Designing a minibinder against ATG12

Our target is the ubiquitin-like protein ATG12 from Triparma laevis: MSEAASSSTPPAPPPNPPDPKVKIYLMPVGSAPILKRSKFKVSASSPWSQLVMFVRKQLALAPDASLHLYLGSAFSPNMDEQVGGLSECFRVGEELQVQYSIQEAWG

Our starting design is a minibinder of 87 residues: SREELFRKLDELYKKYGGMAIEDIQLIRYYYMRASDHPSAKREALDQALQLLRKNYEEILRDPKRRAPGAKEIIEEIIKIVEEARNQ

Here is the predicted structure of the unmutated complex.
């Protein structure tokens, strides 16, 4: 009677809007170290500053090391801008390609 | 509408890839930063068009400095933005 549902994948519940995630592709520029893992998903509501802090941690940077993240050719977002809004503008295909450089003092 | 404009820009990216990506990102940025009022969205697209038309004139003045196809690509981009602006 109800065994059709139990013998196959049950019907999915009605979709709720999920917590949207943004695919991030981190790309080193110049002599910046290559990360072991360059692709991540982050919440669209995450501020840019959280991504900056995440990348600093992944690179194990000393406190006095300069890290710069940017989009497109040279756009540096404000720290409070949400990654979801930035992705809507700056995505390449389905990924937000984020360039990082170290010791680049001025952009 | 936002959805229709961004869909056309995605199709443009599929067609031209990196040759169009910076212009596409510019258009999205201007559009998304404007308030939701229709007149603000129209003004934002007009601002993007001014930059696109300036680049188009630079291509026409010295086409040897640009990759082959640059003229055709920017013409197509301008048409997309003009259509969106007039909605």
């Amino acid at each position: 009677m109800s065994e059709a549902a139990s013998s196959s994948t049950p019907p999915a519940p009605p979709p709720n809007p999920p917590d949207p995630k943004v695919k991030i592709y981190l790309m080193p520029v110049g002599s910046a170290p290559i990360l072991k893992r360059s692709k991540f998903k982050v919440s669209a509501s995450s501020p840019w500053s959280q991504l900056v802090m995440f990348v600093r941690k992944q690179l194990a940077l000393a406190p006095d090391a300069s890290l710069h993240l940017y989009l497109g050719s040279a756009f540096s977002p404000n720290m409070d801008e949400q990654v979801g809004g930035l992705s809507e503008c700056f995505r390449v295909g389905e990924e937000l390609q984020v360039q990082y450089s170290i010791q680049e003092a001025w952009g | 509408s936002r959805e229709e404009l961004f869909r056309k820009l995605d199709e443009l990216y599929k067609k031209y890839g990196g040759m169009a990506i910076e212009d596409i990102q510019l258009i999205r940025y201007y559009y998304m930063r404007a308030s939701d009022h229709p007149s603000a969205k129209r003004e934002a697209l007009d601002q993007a068009l001014q930059l696109l038309r300036k680049n188009y004139e630079e291509i026409l003045r010295d086409p040897k400095r640009r990759a082959p196809g640059a003229k055709e690509i920017i013409e197509e981009i301008i048409k997309i933005v003009e259509e969106a602006r007039n909605q």

All the structures and binding effects here are computed predictions, and none is a measurement.

The site centers on a helical stretch of the target, Glu88, Cys89 and Phe90, with Arg91, Val92 and Gly93 just beyond and Phe75 in a nearby loop. From the binder's first helix, Arg2 and Asp10 form salt bridges with target Glu88 and Arg91, respectively, while Tyr13 rests on target Val92 and Gly93. Its second helix lays Ile21, Gln25, Arg28, Tyr29 and Met32 along the site. Each step mutates the best design so far and is judged against it.

1. After R2H, the predicted affinity for the target is lower. The binder's Arg2 pairs with target Glu88, whereas histidine finds no lasting partner. It is shorter and mostly uncharged, so it probably lacks both the reach and the charge for that salt bridge. We keep arginine.

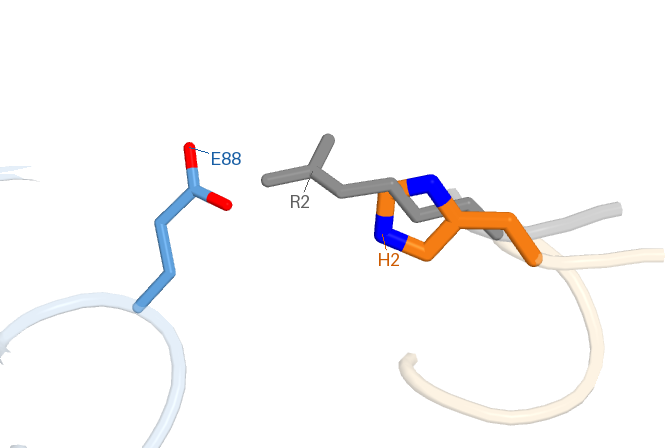
R2H beside target Glu88, with the old side chain in gray, the new one in orange and the target in blue. Here and below, any dashes link polar atoms that lie close in one sampled model; only those that persist from model to model count as bonds in the text.

2. Predicted affinity for the Y29I variant goes down sharply. The binder's Tyr29 lies against target Phe75, Cys89 and Phe90, and with isoleucine the binder can no longer be placed reliably. Isoleucine is hydrophobic too, which suggests that this aromatic patch needs something more, perhaps the breadth and reach of a ring.

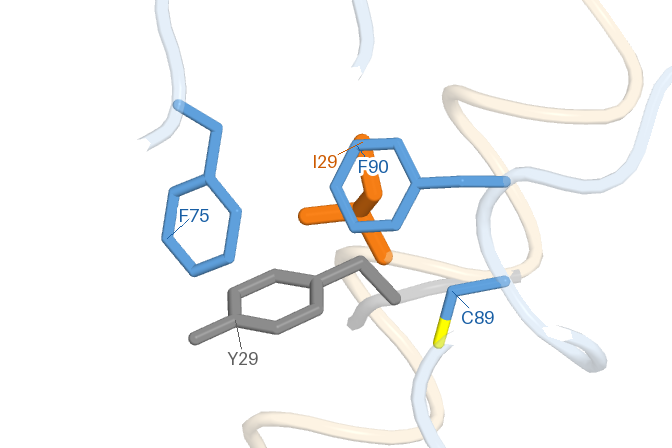
Y29I with target Phe75, Cys89 and Phe90.

3. If I had to sum up the prediction for R2G in a word, it'd be worse, and by a lot. The salt bridge to target Glu88 disappears again, and binder Arg28 also stops leaning on target Arg91. Glycine offers no side chain and may loosen the start of the first helix as well.

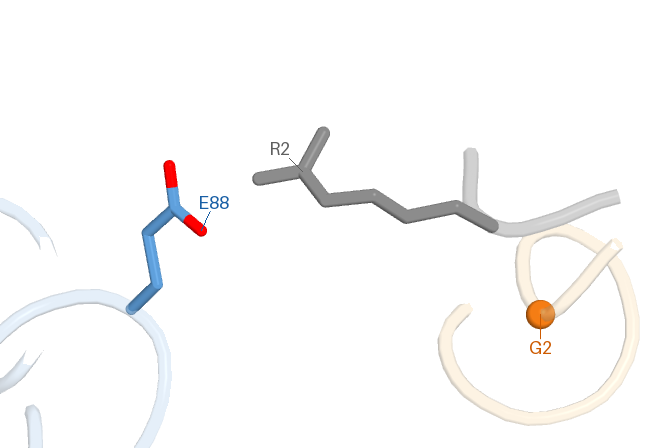
R2G next to target Glu88.

4. If we introduce Y13H/R28E/M32G, what we expect to see is much looser binding. In the starting binder, Tyr13 covers target Val92 and Gly93, Arg28 and Met32 touch target Cys89, and Arg28 hydrogen-bonds to the backbone of target Arg91. The variant has no dependable binding arrangement. Reversing a charge or stripping away a side chain could each do harm, but we cannot divide the blame.

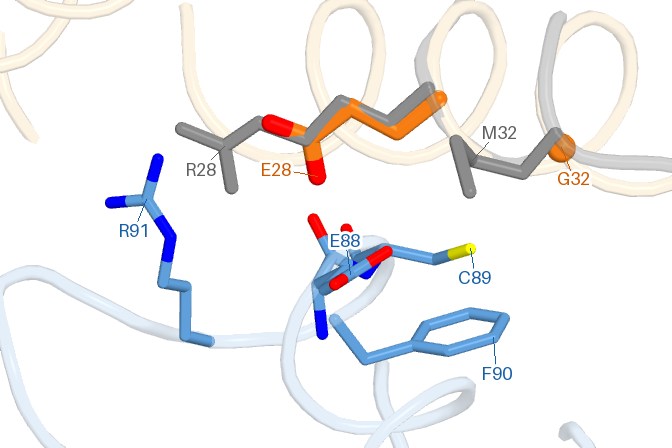
R28E and M32G overlaid on the earlier pose, with target Glu88, Cys89, Phe90 and Arg91.

5. Here's what R28A does to this binder: it greatly lowers predicted affinity. Binder Arg28 sits near the like charge of target Arg91, so removing it might seem a relief. But alanine cannot supply the long side chain or its hydrogen bond to the target backbone, and the binder's placement becomes uncertain. Those contacts apparently outweigh any repulsion.

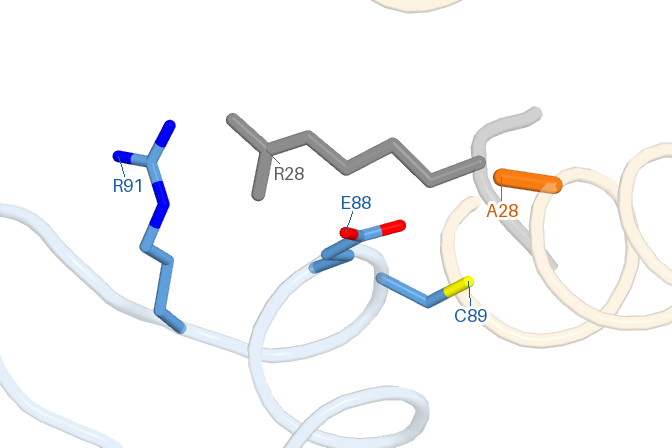
R28A with target Glu88, Cys89 and Arg91.

6. According to the structural model, F6L/Y13G/E22D strongly decreases binding to the target. The binder's Phe6 and Glu22 only graze target Glu88 and Ser73, respectively, while Tyr13 has firmer contact with target Val92 and Gly93. No trustworthy complex emerges for the variant. Glycine within the first helix may destabilize it, though this step doesn't isolate that mutation.

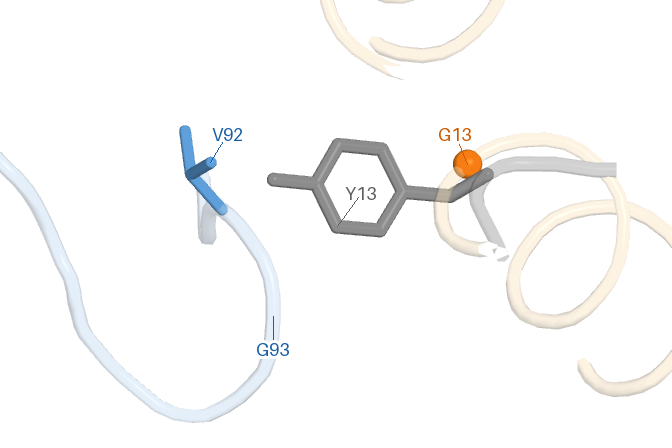
Y13G overlaid on the earlier pose, beside target Val92 and Gly93.

7. After D10L/I21W/Y29R, the computed affinity is far lower. Leucine cannot keep binder Asp10's salt bridge with target Arg91, tryptophan adds bulk where binder Ile21 meets target Val92, and arginine brings a charge to the aromatic patch under binder Tyr29. Any of these could explain why the variant finds no convincing position.

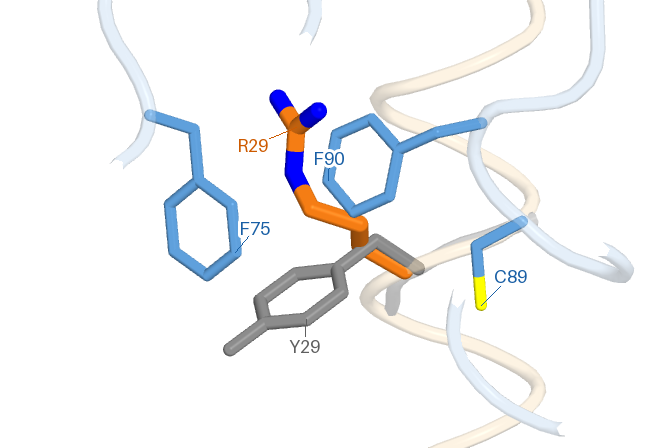
Y29R overlaid on the earlier pose, with target Phe75, Cys89 and Phe90.

8. Predicted affinity for the F6L/I21K/Q25E variant goes down steeply. Binder Gln25 rests on target Phe90 and hydrogen-bonds to its backbone, and glutamate cannot donate such a bond. Lysine, meanwhile, puts a charge where binder Ile21 touches the hydrophobic target Val92. Both are plausible costs, but the variant's placement is too uncertain to tell. The starting design remains the best design so far.

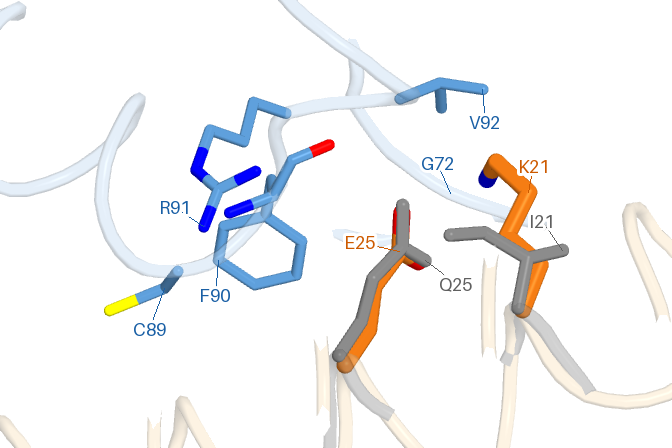
Q25E and I21K overlaid on the earlier pose, with target Gly72 and Cys89 through Val92.

9. In a word, the prediction for E4T/K8L/Y13R is better. Binder positions 4 and 8 have no stable target contact before or after, and Arg13 gives up the tyrosine's hold on target Val92 and Gly93. Elsewhere the binder loses Asp10's salt bridge and Arg28's hydrogen bond with target Arg91, along with Ile21's contact with Val92. In exchange, its Leu26 meets target Phe90, and its Tyr29 touches and hydrogen-bonds to target Glu81. The binder seems to settle toward the aromatic patch, although no single mutation can take the credit. We carry all three forward.

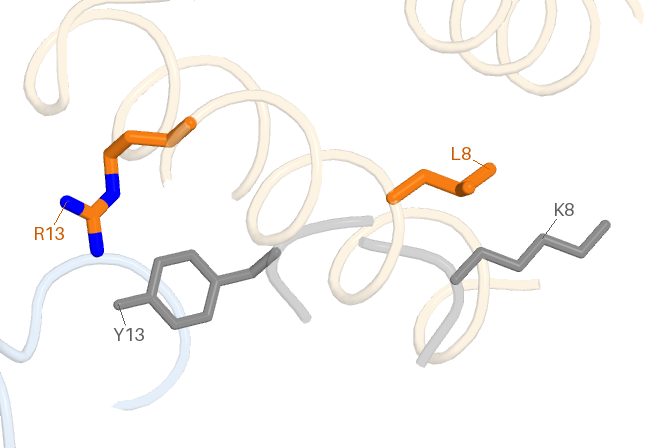
Y13R and K8L, with the old binder laid onto the new pose and no target residue near enough to draw.

10. If we introduce Y29I into this new background, what we expect is much looser binding. Isoleucine still touches target Phe75, Cys89 and Phe90, but misses Glu81 and Leu86, which the tyrosine now reaches. The binder also loses Gln25's hydrogen bond and Leu26's packing with target Phe90. Its Asp10 regains the salt bridge with target Arg91, evidently too little to compensate.

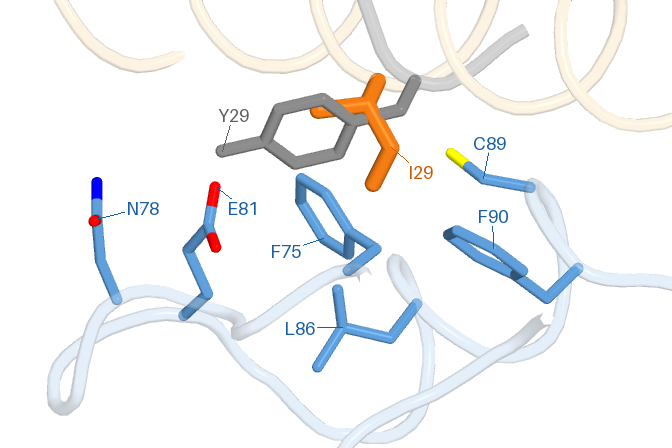
Y29I among target Phe75, Asn78, Glu81, Leu86, Cys89 and Phe90.

11. Here's what R28W does: it lowers predicted affinity a great deal. In the best design so far, Arg28 lies against target Cys89 and hydrogen-bonds to its backbone. Tryptophan keeps the packing but loses the bond, and binder Met32 comes away from target Gly85 and Cys89. The bulky ring may be disturbing its neighbor one helical turn along.

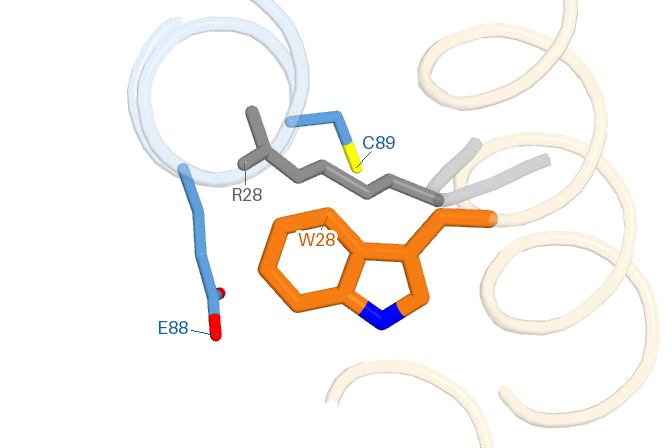
R28W beside target Glu88 and Cys89.

12. According to the structural model, Q25N/R28L/M32I decreases binding severely. The binder's Gln25 and Arg28 bond to the target backbone at Phe90 and Cys89, respectively, and its Met32 covers target Gly85 and Cys89. With the replacements, no reliable complex forms. All three are shorter, so lost reach is a reasonable guess, and leucine also lacks a side-chain hydrogen-bond donor.

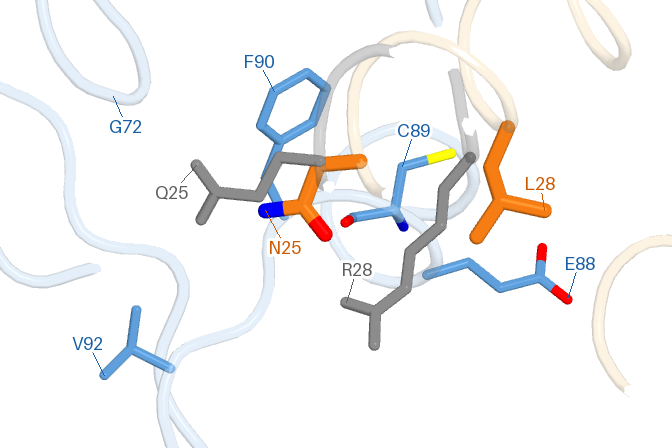
Q25N and R28L with target Gly72, Glu88, Cys89, Phe90 and Val92.

13. After D36N, the predicted affinity for the target is far higher. Asp36, at the end of the binder's second helix, has no lasting target contact, but asparagine hydrogen-bonds to target Glu81. A neutral amide of almost the same size probably turns repulsion between acids into attraction. Binder Tyr29 also trades its hydrogen bond to Glu81 for bonds to the side chain and backbone of target Asn78, and gains contact with Pro77. This becomes the best design so far.

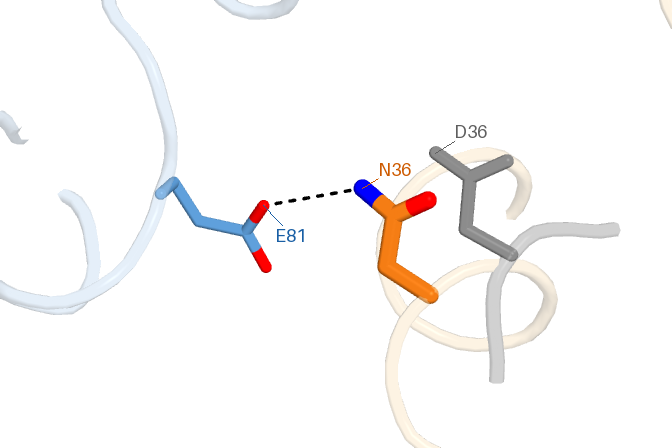
D36N next to target Glu81.

14. Predicted affinity for the Y29K variant goes down a long way. Binder Tyr29 now nestles among target Phe75, Pro77, Glu81, Leu86, Cys89 and Phe90 while bonding to Asn78. Lysine leaves the binder without a well-defined position. Its charge might suit Glu81, but a thin, flexible chain is unlikely to fill the ring's mostly hydrophobic seat.

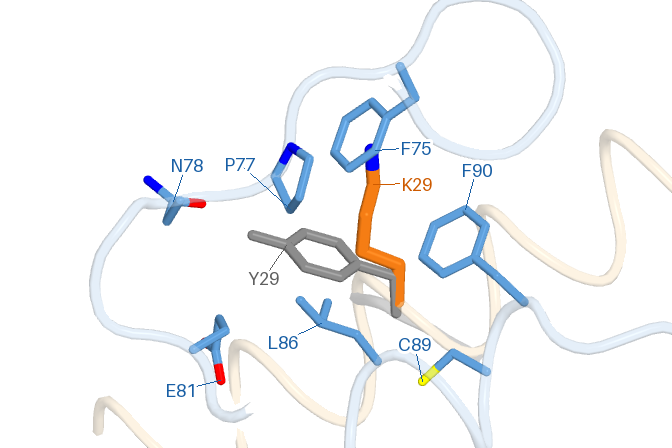
Y29K overlaid on the earlier pose, among target residues including Phe75, Asn78, Glu81 and Phe90.

15. If I had to sum up F6Y/Y29F/H37Y, the prediction would be much worse. Phenylalanine keeps most of binder Tyr29's packing but, lacking the hydroxyl, loses the bonds to target Asn78, and contact with Pro77 goes too. Binder Tyr37 only brushes target Glu81, where histidine makes a hydrogen bond. The binder's Arg33 also lets go of Asn78, and its Met32 of Glu81. A new bond from binder Tyr6 to target Glu88 doesn't rescue the variant. The weakened polar network is the likely cause, though we cannot separate the mutations.

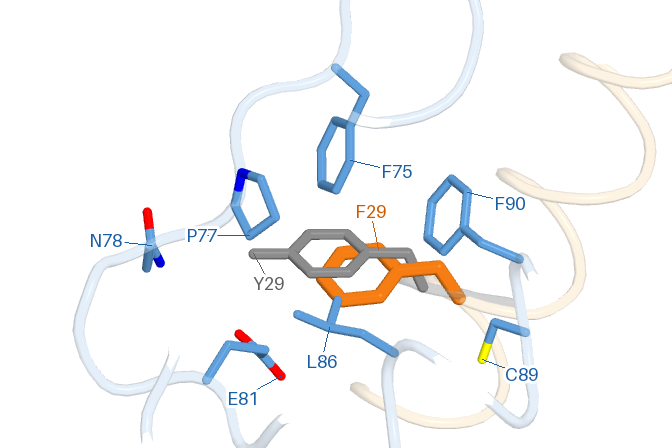
Y29F among target Phe75, Pro77, Asn78, Glu81, Leu86, Cys89 and Phe90.

16. If we introduce Q25Y/R28E/Y29M, what we see in the model is far looser binding. These mutations replace the binder side chains that hydrogen-bond to the target backbone at Phe90, Cys89 and Asn78, and they put an acid near target Glu88. The variant has no credible docked position, plausibly because so much of the central interface changes at once.

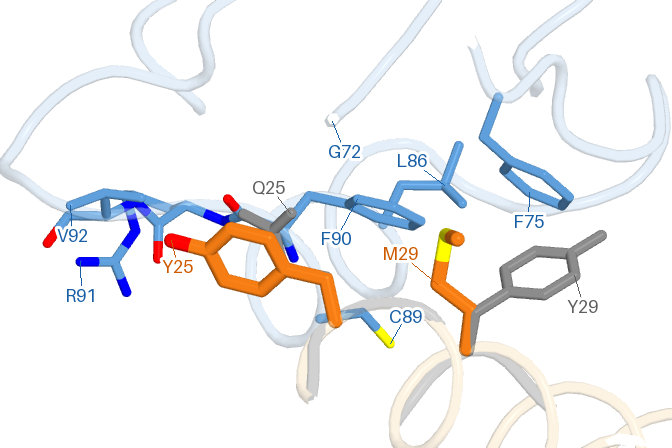
Y29M and Q25Y overlaid on the earlier pose, with target residues including Phe75, Leu86, Cys89 and Phe90.

17. Here's what H37N/A70G/I73Q does to this binder: it lowers predicted affinity. His37, in the loop after the binder's second helix, hydrogen-bonds to target Glu81, and asparagine doesn't hold that contact. Binder Tyr29 regains its bond to Glu81 but loses target Pro77 and the Asn78 backbone, while binder Glu22 leaves target Ser73. Positions 70 and 73, in the binder's fourth helix, have no stable target contact either way, so any effect there is presumably indirect. We keep none of these mutations.

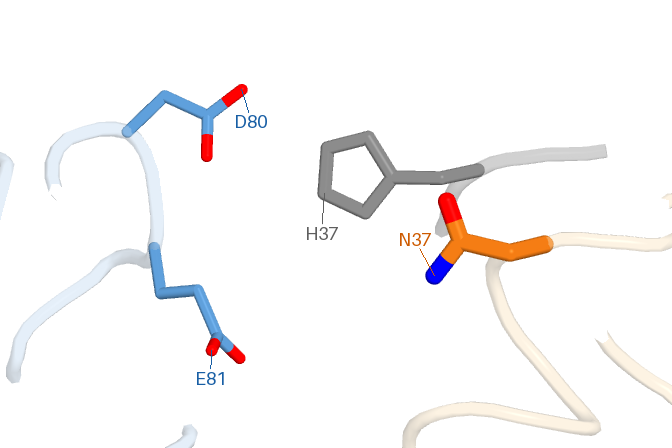
H37N beside target Asp80 and Glu81.

The best design overall comes from step 13, carries E4T/K8L/Y13R/D36N, and is predicted to bind far better than the start, with a confidently modelled interface. Its sequence is: SRETLFRLLDELRKKYGGMAIEDIQLIRYYYMRASNHPSAKREALDQALQLLRKNYEEILRDPKRRAPGAKEIIEEIIKIVEEARNQ

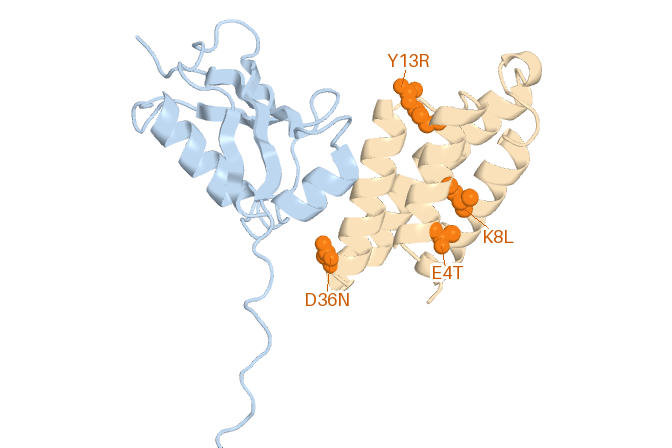
The final complex, with the target in pale blue, the binder in pale orange and the side chains that differ from the start as orange spheres.

So what does this target want? The predictions favor a binder whose second helix carries the interface, with tyrosine at position 29. Its ring fits the patch formed by target Phe75, Leu86, Cys89 and Phe90, and its hydroxyl reaches Asn78. Around it, the binder's Leu26 and Met32 add hydrophobic packing, while Gln25 and Arg28 provide long side chains that hydrogen-bond to the target backbone. Single mutations support Tyr29 and Arg28, whereas the case for the others rests on contacts or combined mutations.

At the edges, the predictions favor positive charges and hydrogen-bond donors facing the target's acids. Binder Arg2 pairs with target Glu88, binder Arg33 with Asp80 and Glu81, and binder Asn36 and His37 with Glu81. The starting contacts with target Arg91, Val92 and Gly93 appear expendable when others replace them. What the predictions advise against is an acid at binder position 36, a short side chain at 2, the loss of arginine at 28, and an aliphatic or charged residue in place of Tyr29.